Designing a minibinder against a soft coral protein

The target is a partial protein sequence, possibly a single domain, from Malacalcyonacea, an order of soft corals.

Target sequence: MSKGSVIAVMHSVDVLNFTEIFLRLQGPLRSSGTGRVEVFYNGHWGTICDDSWDLNDARVACRQLGYLNAVRALQGGFVPDGSGRIWLDDVACNGNEQRLSTCLHNPWGNHDCRHSEDAGVECLGGNY

The starting binder has 80 residues: VKEKEFPLILKEFENEKGPYLRPNFEKKDLPKIIEILKKRGYKLILNYSDEYDELFFLQKVLENGEKVTVNVQFLKEEVQ

The two are predicted to dock like this:
């Protein structure tokens, strides 16, 4: 049974910043807005470490994914472990940013984490 | 959302530039959604595919120099 769908997430970007960051959710509930957050950077998907990962960060991630609200920030163990790169650590959003990449964070790929610490979100709502 | 509604959604977004919009279309409409974007002046910047998703990153530079990006994500069948 096919469950594919087509989502068009529309947003404006700063003309001075060409490094657009895609997000996606992974896990069994990803189509429902819950899962491990992956970031597309430098041609590769990677994960986010749950150090300092909180509801403000989840709000920004969910907004960037096109949802209205974040219900909760999920720590490692509450989402399936990822693999490959861990792109972000110590993400410190205020909650009103338009993209995770504009929040404070450690340099891309700089972390002391393992995939058992991969962060996720539970998002709610959609504007279509 | 029906694919025939997409041109109006794009026009409104280009004018208002609000928060992210996330219209969800039927799987069969993917080629038409891409065609509508290209006809409205969007250029394909990236086409990426893996076992979970096919992504189309399209971008248009408006007359005032601002950019509008549409990330078209085709969610493939979930792997279990």
């Amino acid at each position: 049974m096919s469950k594919g769908s087509v989502i068009a997430v529309m947003h404006s970007v700063d003309v001075l910043n060409f490094t657009e960051i895609f997000l996606r959710l992974q896990g069994p509930l990803r189509s429902s807005g819950t899962g491990r957050v992956e970031v597309f950077y430098n041609g590769h998907w990677g994960t986010i470490c749950d150090d300092s990962w909180d509801l403000n960060d989840a709000r920004v991630a969910c907004r960037q994914l096109g949802y209205l609200n974040a219900v909760r920030a999920l720590q490692g163990g509450f989402v399936p472990d990822g693999s490959g790169r861990i792109w972000l650590d110590d993400v410190a959003c205020n909650g009103n940013e338009q993209r995770l990449s504009t929040c404070l964070h450690n340099p891309w790929g700089n972390h002391d984490c393992r995939h058992s610490e991969d962060a996720g979100v539970e998002c709610l709502g959609g504007n279509y | 959302v029906k694919e025939k509604e997409f041109p109006l959604i794009l026009k409104e977004f280009e004018n208002e530039k609000g928060p992210y919009l996330r219209p969800n279309f039927e799987k069969k409409d993917l080629p038409k959604i891409i065609e509508i974007l290209k006809k409205r002046g969007y250029k394909l910047i990236l086409n990426y595919s893996d076992e979970y998703d096919e992504l189309f990153f399209l971008q248009k530079v408006l007359e005032n120099g601002e950019k509008v990006t549409v990330n078209v994500q085709f969610l493939k069948e979930e792997v279990q």

The site centres on a strand near the target's N-terminus, flanked by target residues including Phe22, Arg24, Arg30 and Trp45. Binder strands 1 and 4 pair with it through backbone hydrogen bonds. Every structure and outcome here comes from computer prediction, and none has been tested experimentally.

Each step mutates the template, the best design so far. Residues belong to the binder unless marked as the target's.

Problem: Is complex formation predicted to be favoured or disfavoured by L21Y+R22K+K27L+K76E?

Solution: Strongly disfavoured. In the template, Leu21 pairs with target Met10, Arg22 hydrogen-bonds to target Leu65 and Tyr67, and Lys27 to target Ser2, while Lys76 is peripheral. The variant has no reliable placement, so we cannot trace which mutation does the damage.

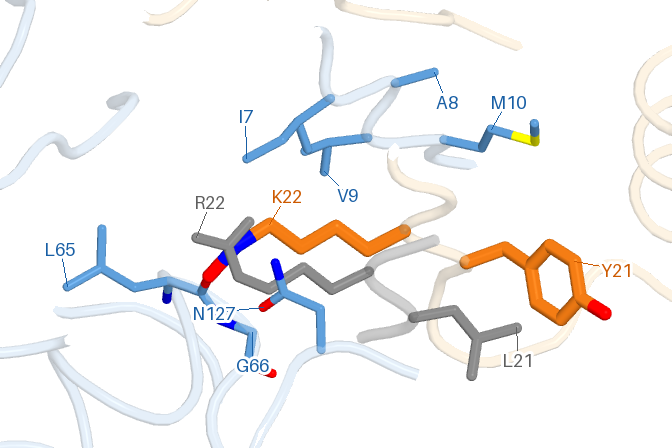
R22K and L21Y near target Met10, Leu65 and Gly66, with old side chains gray, new ones orange and target residues blue. Each close-up shows one of several predicted models, with close polar atoms joined by dashes; the text counts only contacts that most of the models share.

Problem: Could Y20K+N24R+K67P cost the binder some of its predicted grip?

Solution: Yes, the modelled grip loosens. The loop residue Tyr20 rests against target His11, Arg63 and Gln64, whereas lysine only grazes the surface. Proline at 67, lacking an amide hydrogen, gives up backbone pairing with target Val13. Arg24 gains packing on target Ile7, apparently too little to compensate.

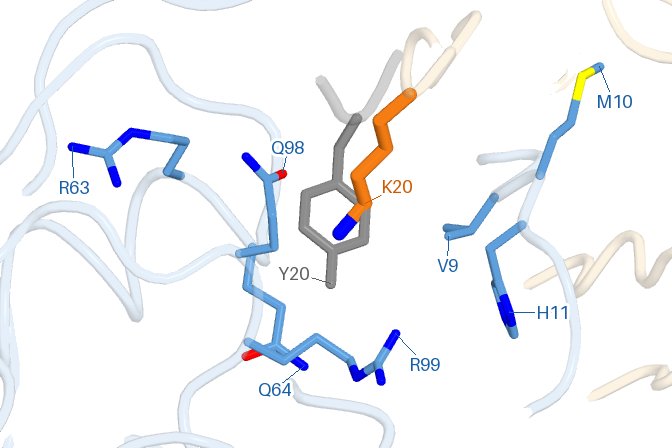
Y20K near target His11, Arg63 and Gln64.

Problem: With P23F+T69F+L75Y, would the binder be expected to hold on more firmly?

Solution: Yes, more firmly in the prediction, and this becomes the template. The pairing slides two residues along the target strand: position 23 moves from target Ala8 to Val6, 69 from target His11 to Val9, and 75 from target Ser5 to Lys3. Phe69 reaches a greasy patch including target Val15, Phe18, Ile21 and Phe22, while Tyr75 lies against target Arg30 and Ser31. Burying these rings plausibly helps, though no mutation is tested alone.

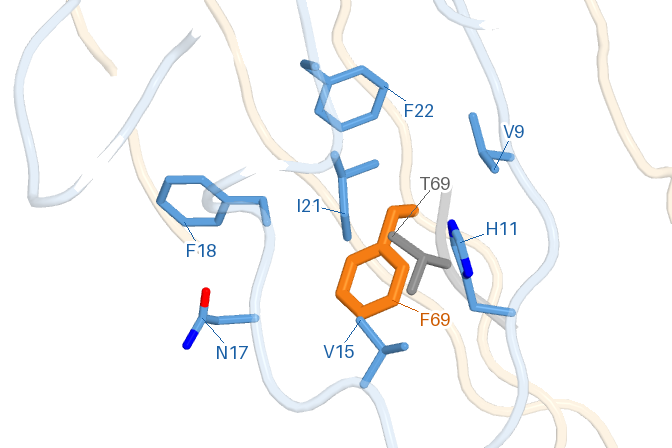
T69F among target Val15, Phe18, Ile21 and Phe22.

Problem: If the K17V+R22K+F57Y variant were made, would it be predicted to lose grip?

Solution: Yes, its computed grip loosens sharply. Arg22 hydrogen-bonds to target Ser5, Leu65 and Tyr67, but lysine merely touches target Gly66, perhaps for want of arginine's broad guanidinium group. Tyr57 keeps target Phe22 but loses target Phe18 and Phe40, which may suit a ring without a hydroxyl. Position 17 contributes little contact either way.

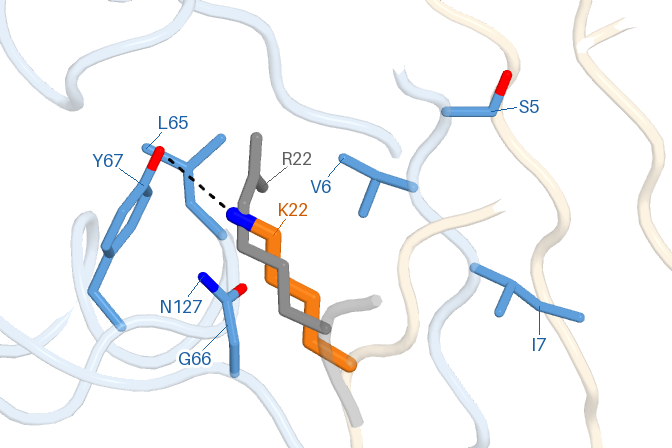
R22K near target Ser5, Leu65, Gly66 and Tyr67.

Problem: Would F13Y+P19I+N24Q+D50E change how strongly the binder is predicted to bind?

Solution: Yes, predicted binding is much weaker. In the template, Phe13 covers target Ala8 to Met10, Pro19 pairs with target Met10, Asn24 bonds to target Ser5 and Tyr128, and Asp50 forms a salt bridge with target Arg24. Longer side chains might upset these fits, but the model finds no dependable arrangement to inspect.

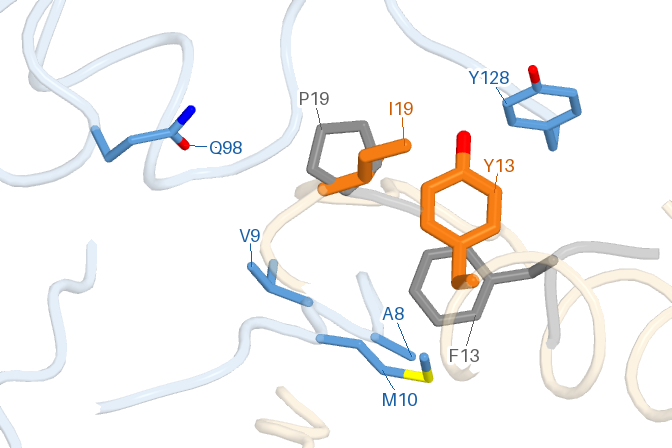
F13Y and P19I near target Ala8, Val9 and Met10.

Problem: Good or bad for predicted binding: N71L?

Solution: Good, and Leu71 joins the template. This strand 4 position keeps its backbone pairing with target Ile7 and its packing on target Phe22, and now reaches target Trp45 too. A hydrocarbon side chain probably suits these aromatic neighbours better than a polar amide, which is costly to strip of water.

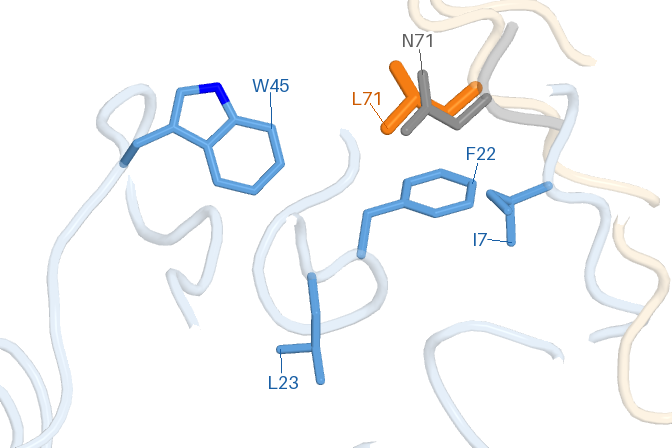
N71L beside target Ile7, Phe22 and Trp45.

Problem: Does the model favour or disfavour complex formation with Q73E?

Solution: Neither; predicted formation is essentially unaffected, and the template stands. Glutamate preserves strand 4's backbone pairing with target Ser5, adding a hydrogen bond to that serine and packing on target Ile7. Meanwhile Tyr52 loses its bond to target Arg30, so gains and losses may cancel.

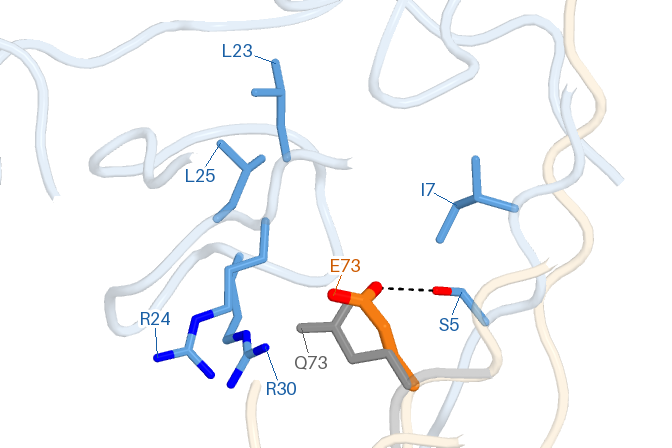
Q73E near target Ser5, Ile7 and Arg30.

Problem: Could L55I weaken the modelled grip?

Solution: No, the modelled grip stays about as before, and the template is unchanged. Leucine and isoleucine both lean on target Trp45 from strand 3. They match in size and greasiness, and this contact seems indifferent to where the chain branches.

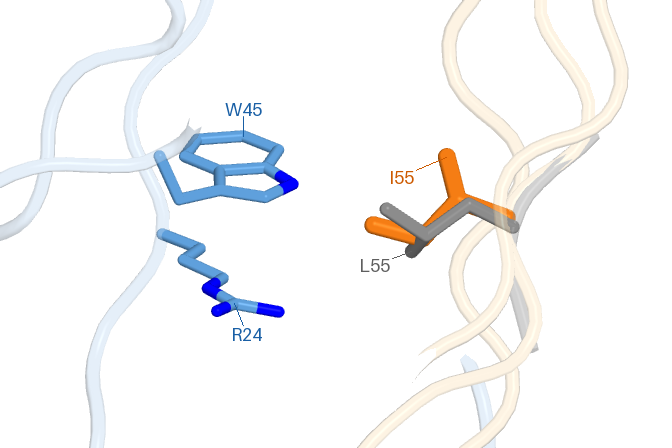
L55I beside target Trp45 and Arg24.

Problem: Had V72E been introduced, would the predicted hold be firmer?

Solution: No, the predicted hold is far weaker. Val72 on strand 4 only brushes target Ser5 and Val6. Glutamate contacts target Ile7, but the binder shifts, and its first helix loses packing on target Val6, Ala8 and Tyr128. A charge probably fits poorly amid this nonpolar packing, so even a lightly touching residue can matter.

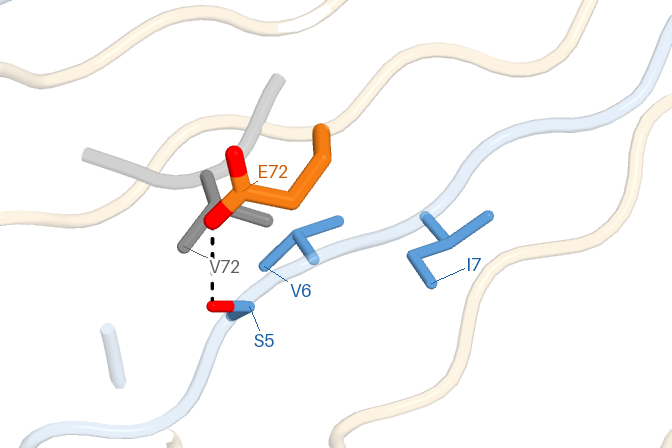
V72E near target Ser5, Val6 and Ile7.

Problem: Would a K2Q+F25G+L58H variant lose grip in the model?

Solution: Yes, its modelled grip loosens greatly. Phe25 pairs with target Gly4 and covers target Ser5 and Val6; glycine, with no side chain and little liking for strands, loses nearly all of this. Gln2 drops the hydrogen bond Lys2 makes to target Tyr128, and His58 loses a faint contact with target Phe18. Removing the ring is a plausible cause, though unproven.

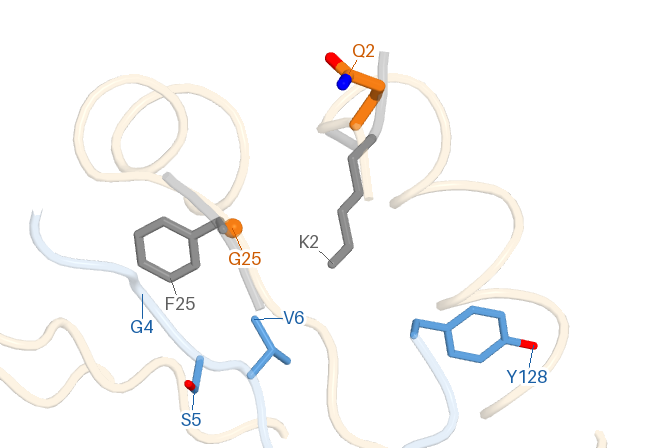
F25G and K2Q near target Gly4, Ser5, Val6 and Tyr128.

Problem: Would N15K+K17G+L55I+Q73E leave the binder binding any differently from the template in the prediction?

Solution: Yes, it is predicted to bind more strongly, and all four mutations carry forward. Their own contacts hardly change: position 15 stays clear of the target, 17 grazes target Met10, 55 rests on target Trp45 and 73 pairs with target Ser5. However, Tyr20 leaves target Arg63 and Gln98 for target Ile7 and Ile21. Since L55I and Q73E are each neutral alone, perhaps the flexible Gly17 lets the loop resettle, but this remains an inference.

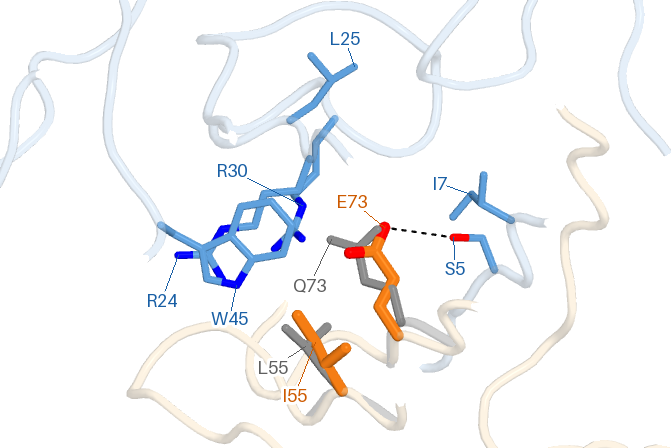
Q73E and L55I near target Ser5, Ile7 and Trp45.

Problem: Is R22L+F23L+L71I+E73F good or bad for computed binding?

Solution: Very bad. Leucine cannot reproduce the side-chain hydrogen bonds from Arg22 to target Leu65 and Tyr67. Positions 23, 71 and 73 each slip one residue along the target strand, with Leu23 leaving target Tyr128 and Phe73 taking over target Trp45 from position 71. The new hydrophobic packing apparently cannot replace the old arrangement.

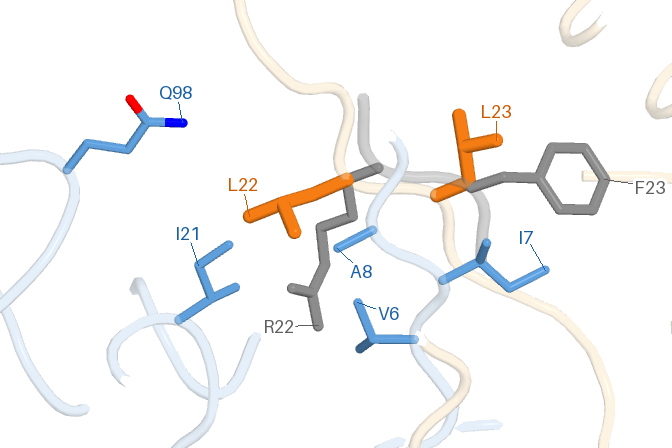
R22L and F23L near target Val6, Ile7 and Ala8, with the old binder laid onto the new pose.

Problem: Is the predicted complex favoured or disfavoured by L62M+F69N+E78D?

Solution: Heavily disfavoured. Asn69 retains backbone pairing with target Val9 but loses the ring's packing on target Val15, Phe18, Ile21 and Phe22. A small amide probably cannot cover that hydrophobic patch. Met62 and Asp78 also draw back from target Met10 and Met1, respectively, and may share the blame.

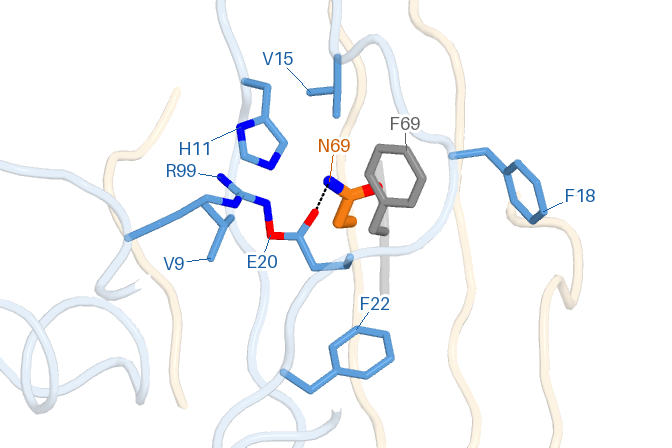
F69N near target Val9, Val15, Phe18 and Phe22.

Problem: Could Y20H+V68K+Y75F cost some of the computed grip?

Solution: Yes, the computed grip loosens severely. The smaller His20 keeps only target Gln64, losing the packing on target Ile7, Val9, Ile21 and Phe22 and the hydrogen bond to target Ile21. Charged Lys68 abandons target Met10, which valine covers. Phe75 stays on target Arg30 and Ser31 but no longer pairs with target Lys3. Any of these losses could contribute.

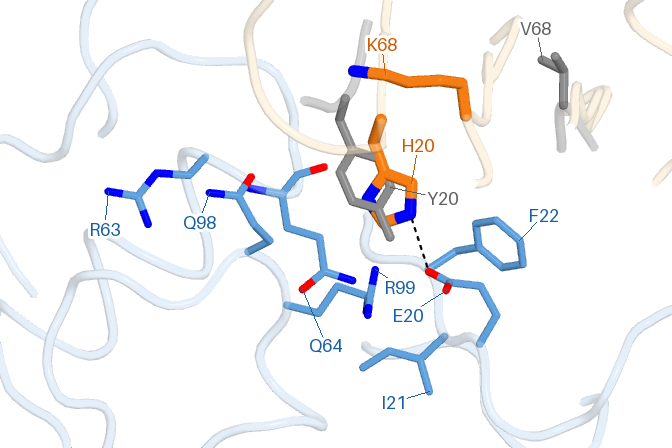
Y20H and V68K, with target Ile21, Phe22 and Gln64.

Problem: Given R22K+E26Q+F57M, would the binder be expected to hold more firmly?

Solution: No, much less firmly by prediction. The mutations replace Arg22 with its hydrogen bonds, the lightly touching Glu26, and the ring of Phe57 against target Phe18, Phe22 and Phe40. No trustworthy pose emerges. Every variant lacking Arg22 has fared badly, which is suggestive, although each carries other mutations.

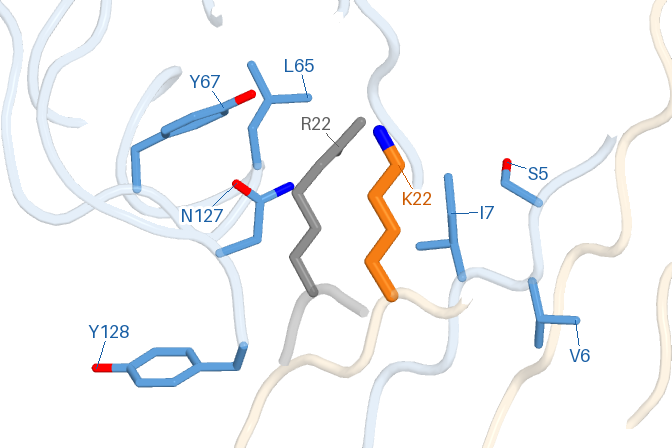
R22K near target Leu65, Tyr67 and Tyr128.

Problem: If L62F+F69W+V70P were made, would its expected grip suffer?

Solution: Yes, the expected grip loosens greatly. Trp69 still touches target Phe18 and Ile21 but loses target Val15, Phe22 and the pairing with target Val9. Phe62 loses leucine's contact with target Met10. Tryptophan may be too bulky, or Pro70 may distort strand 4 where valine lies comfortably; this step cannot separate the two.

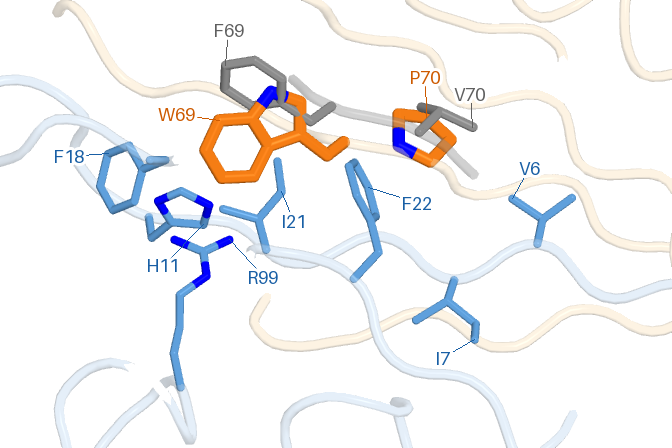
F69W and V70P near target Ile7, Phe18, Ile21 and Phe22.

Problem: Would Y20V+F25Y+E73P+Y75K alter the predicted binding?

Solution: Yes, it is predicted to be far weaker, and the model cannot settle on a pose. Valine and lysine remove the well-packed rings at 20 and 75, Tyr25 adds a hydroxyl to the ring covering target Val6, and proline probably disrupts position 73's pairing with target Ser5. Their separate effects are unknown.

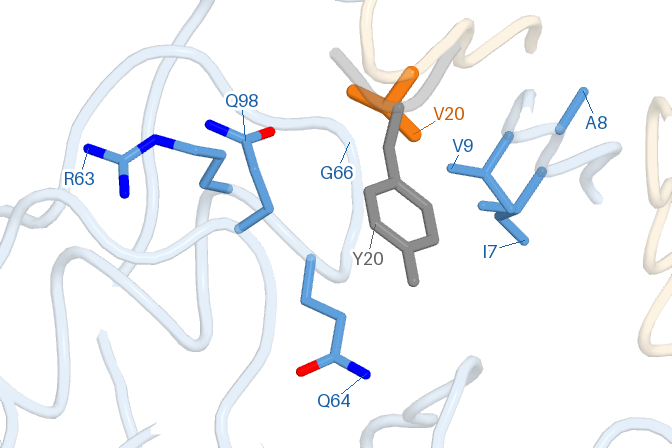
Y20V near target Ile7, Val9 and Gln64, with the variant laid onto the earlier design's pose.

Problem: Good or bad for modelled binding: I33V+V70I+V79I?

Solution: Bad. Position 33 skims target Val6 either way. Ile70 gains packing on target Ala8, but Ile79 loses valine's contact with target Arg30, and Tyr20 loses its packing on target Ile21. These conservative mutations may disturb a close fit, though the contacts only partly explain the result.

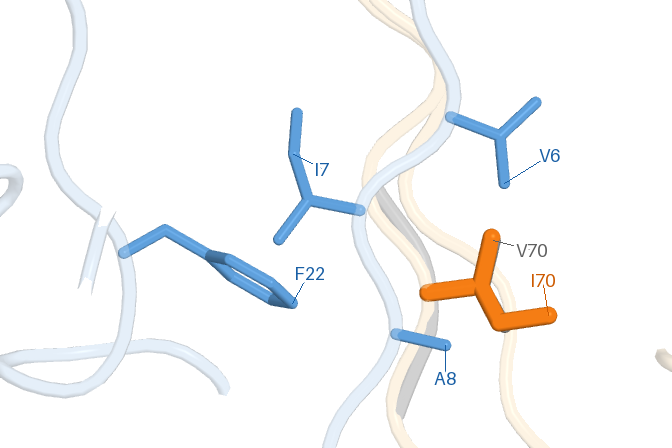
V70I near target Val6, Ile7 and Ala8.

The best design is therefore the template from step 11, carrying N15K+K17G+P23F+L55I+T69F+N71L+Q73E+L75Y. It is predicted to bind far better than the start, with a confidently modelled interface.

Final sequence: VKEKEFPLILKEFEKEGGPYLRFNFEKKDLPKIIEILKKRGYKLILNYSDEYDEIFFLQKVLENGEKVFVLVEFYKEEVQ

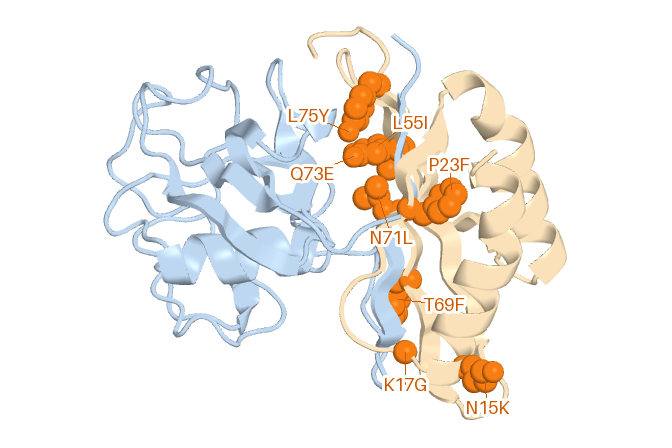
The final complex, with the target pale blue, the binder pale orange and side chains that differ from the start as orange spheres.

What does this target want? The predictions favour a binder whose strands 1 and 4 pair with the target's N-terminal strand, backed by hydrophobic side chains. They favour phenylalanine at 69 and 57 against target Phe18 and Phe22, leucine at 71 between target Phe22 and Trp45, and leucine or isoleucine at 55. Phe23, Phe25, Tyr20 and Tyr75 supply further aromatic packing. Among polar contacts, the favoured designs keep Arg22 bonded to target Leu65 and Tyr67, and Asp50 and Asp53 paired with target Arg24, while 73 accepts glutamine or glutamate.

The predictions argue against a charge at 72 and, less certainly because these mutations come in groups, against proline in strand 4, replacing Arg22, shrinking the rings at 20, 25 or 69, and enlarging the one at 69.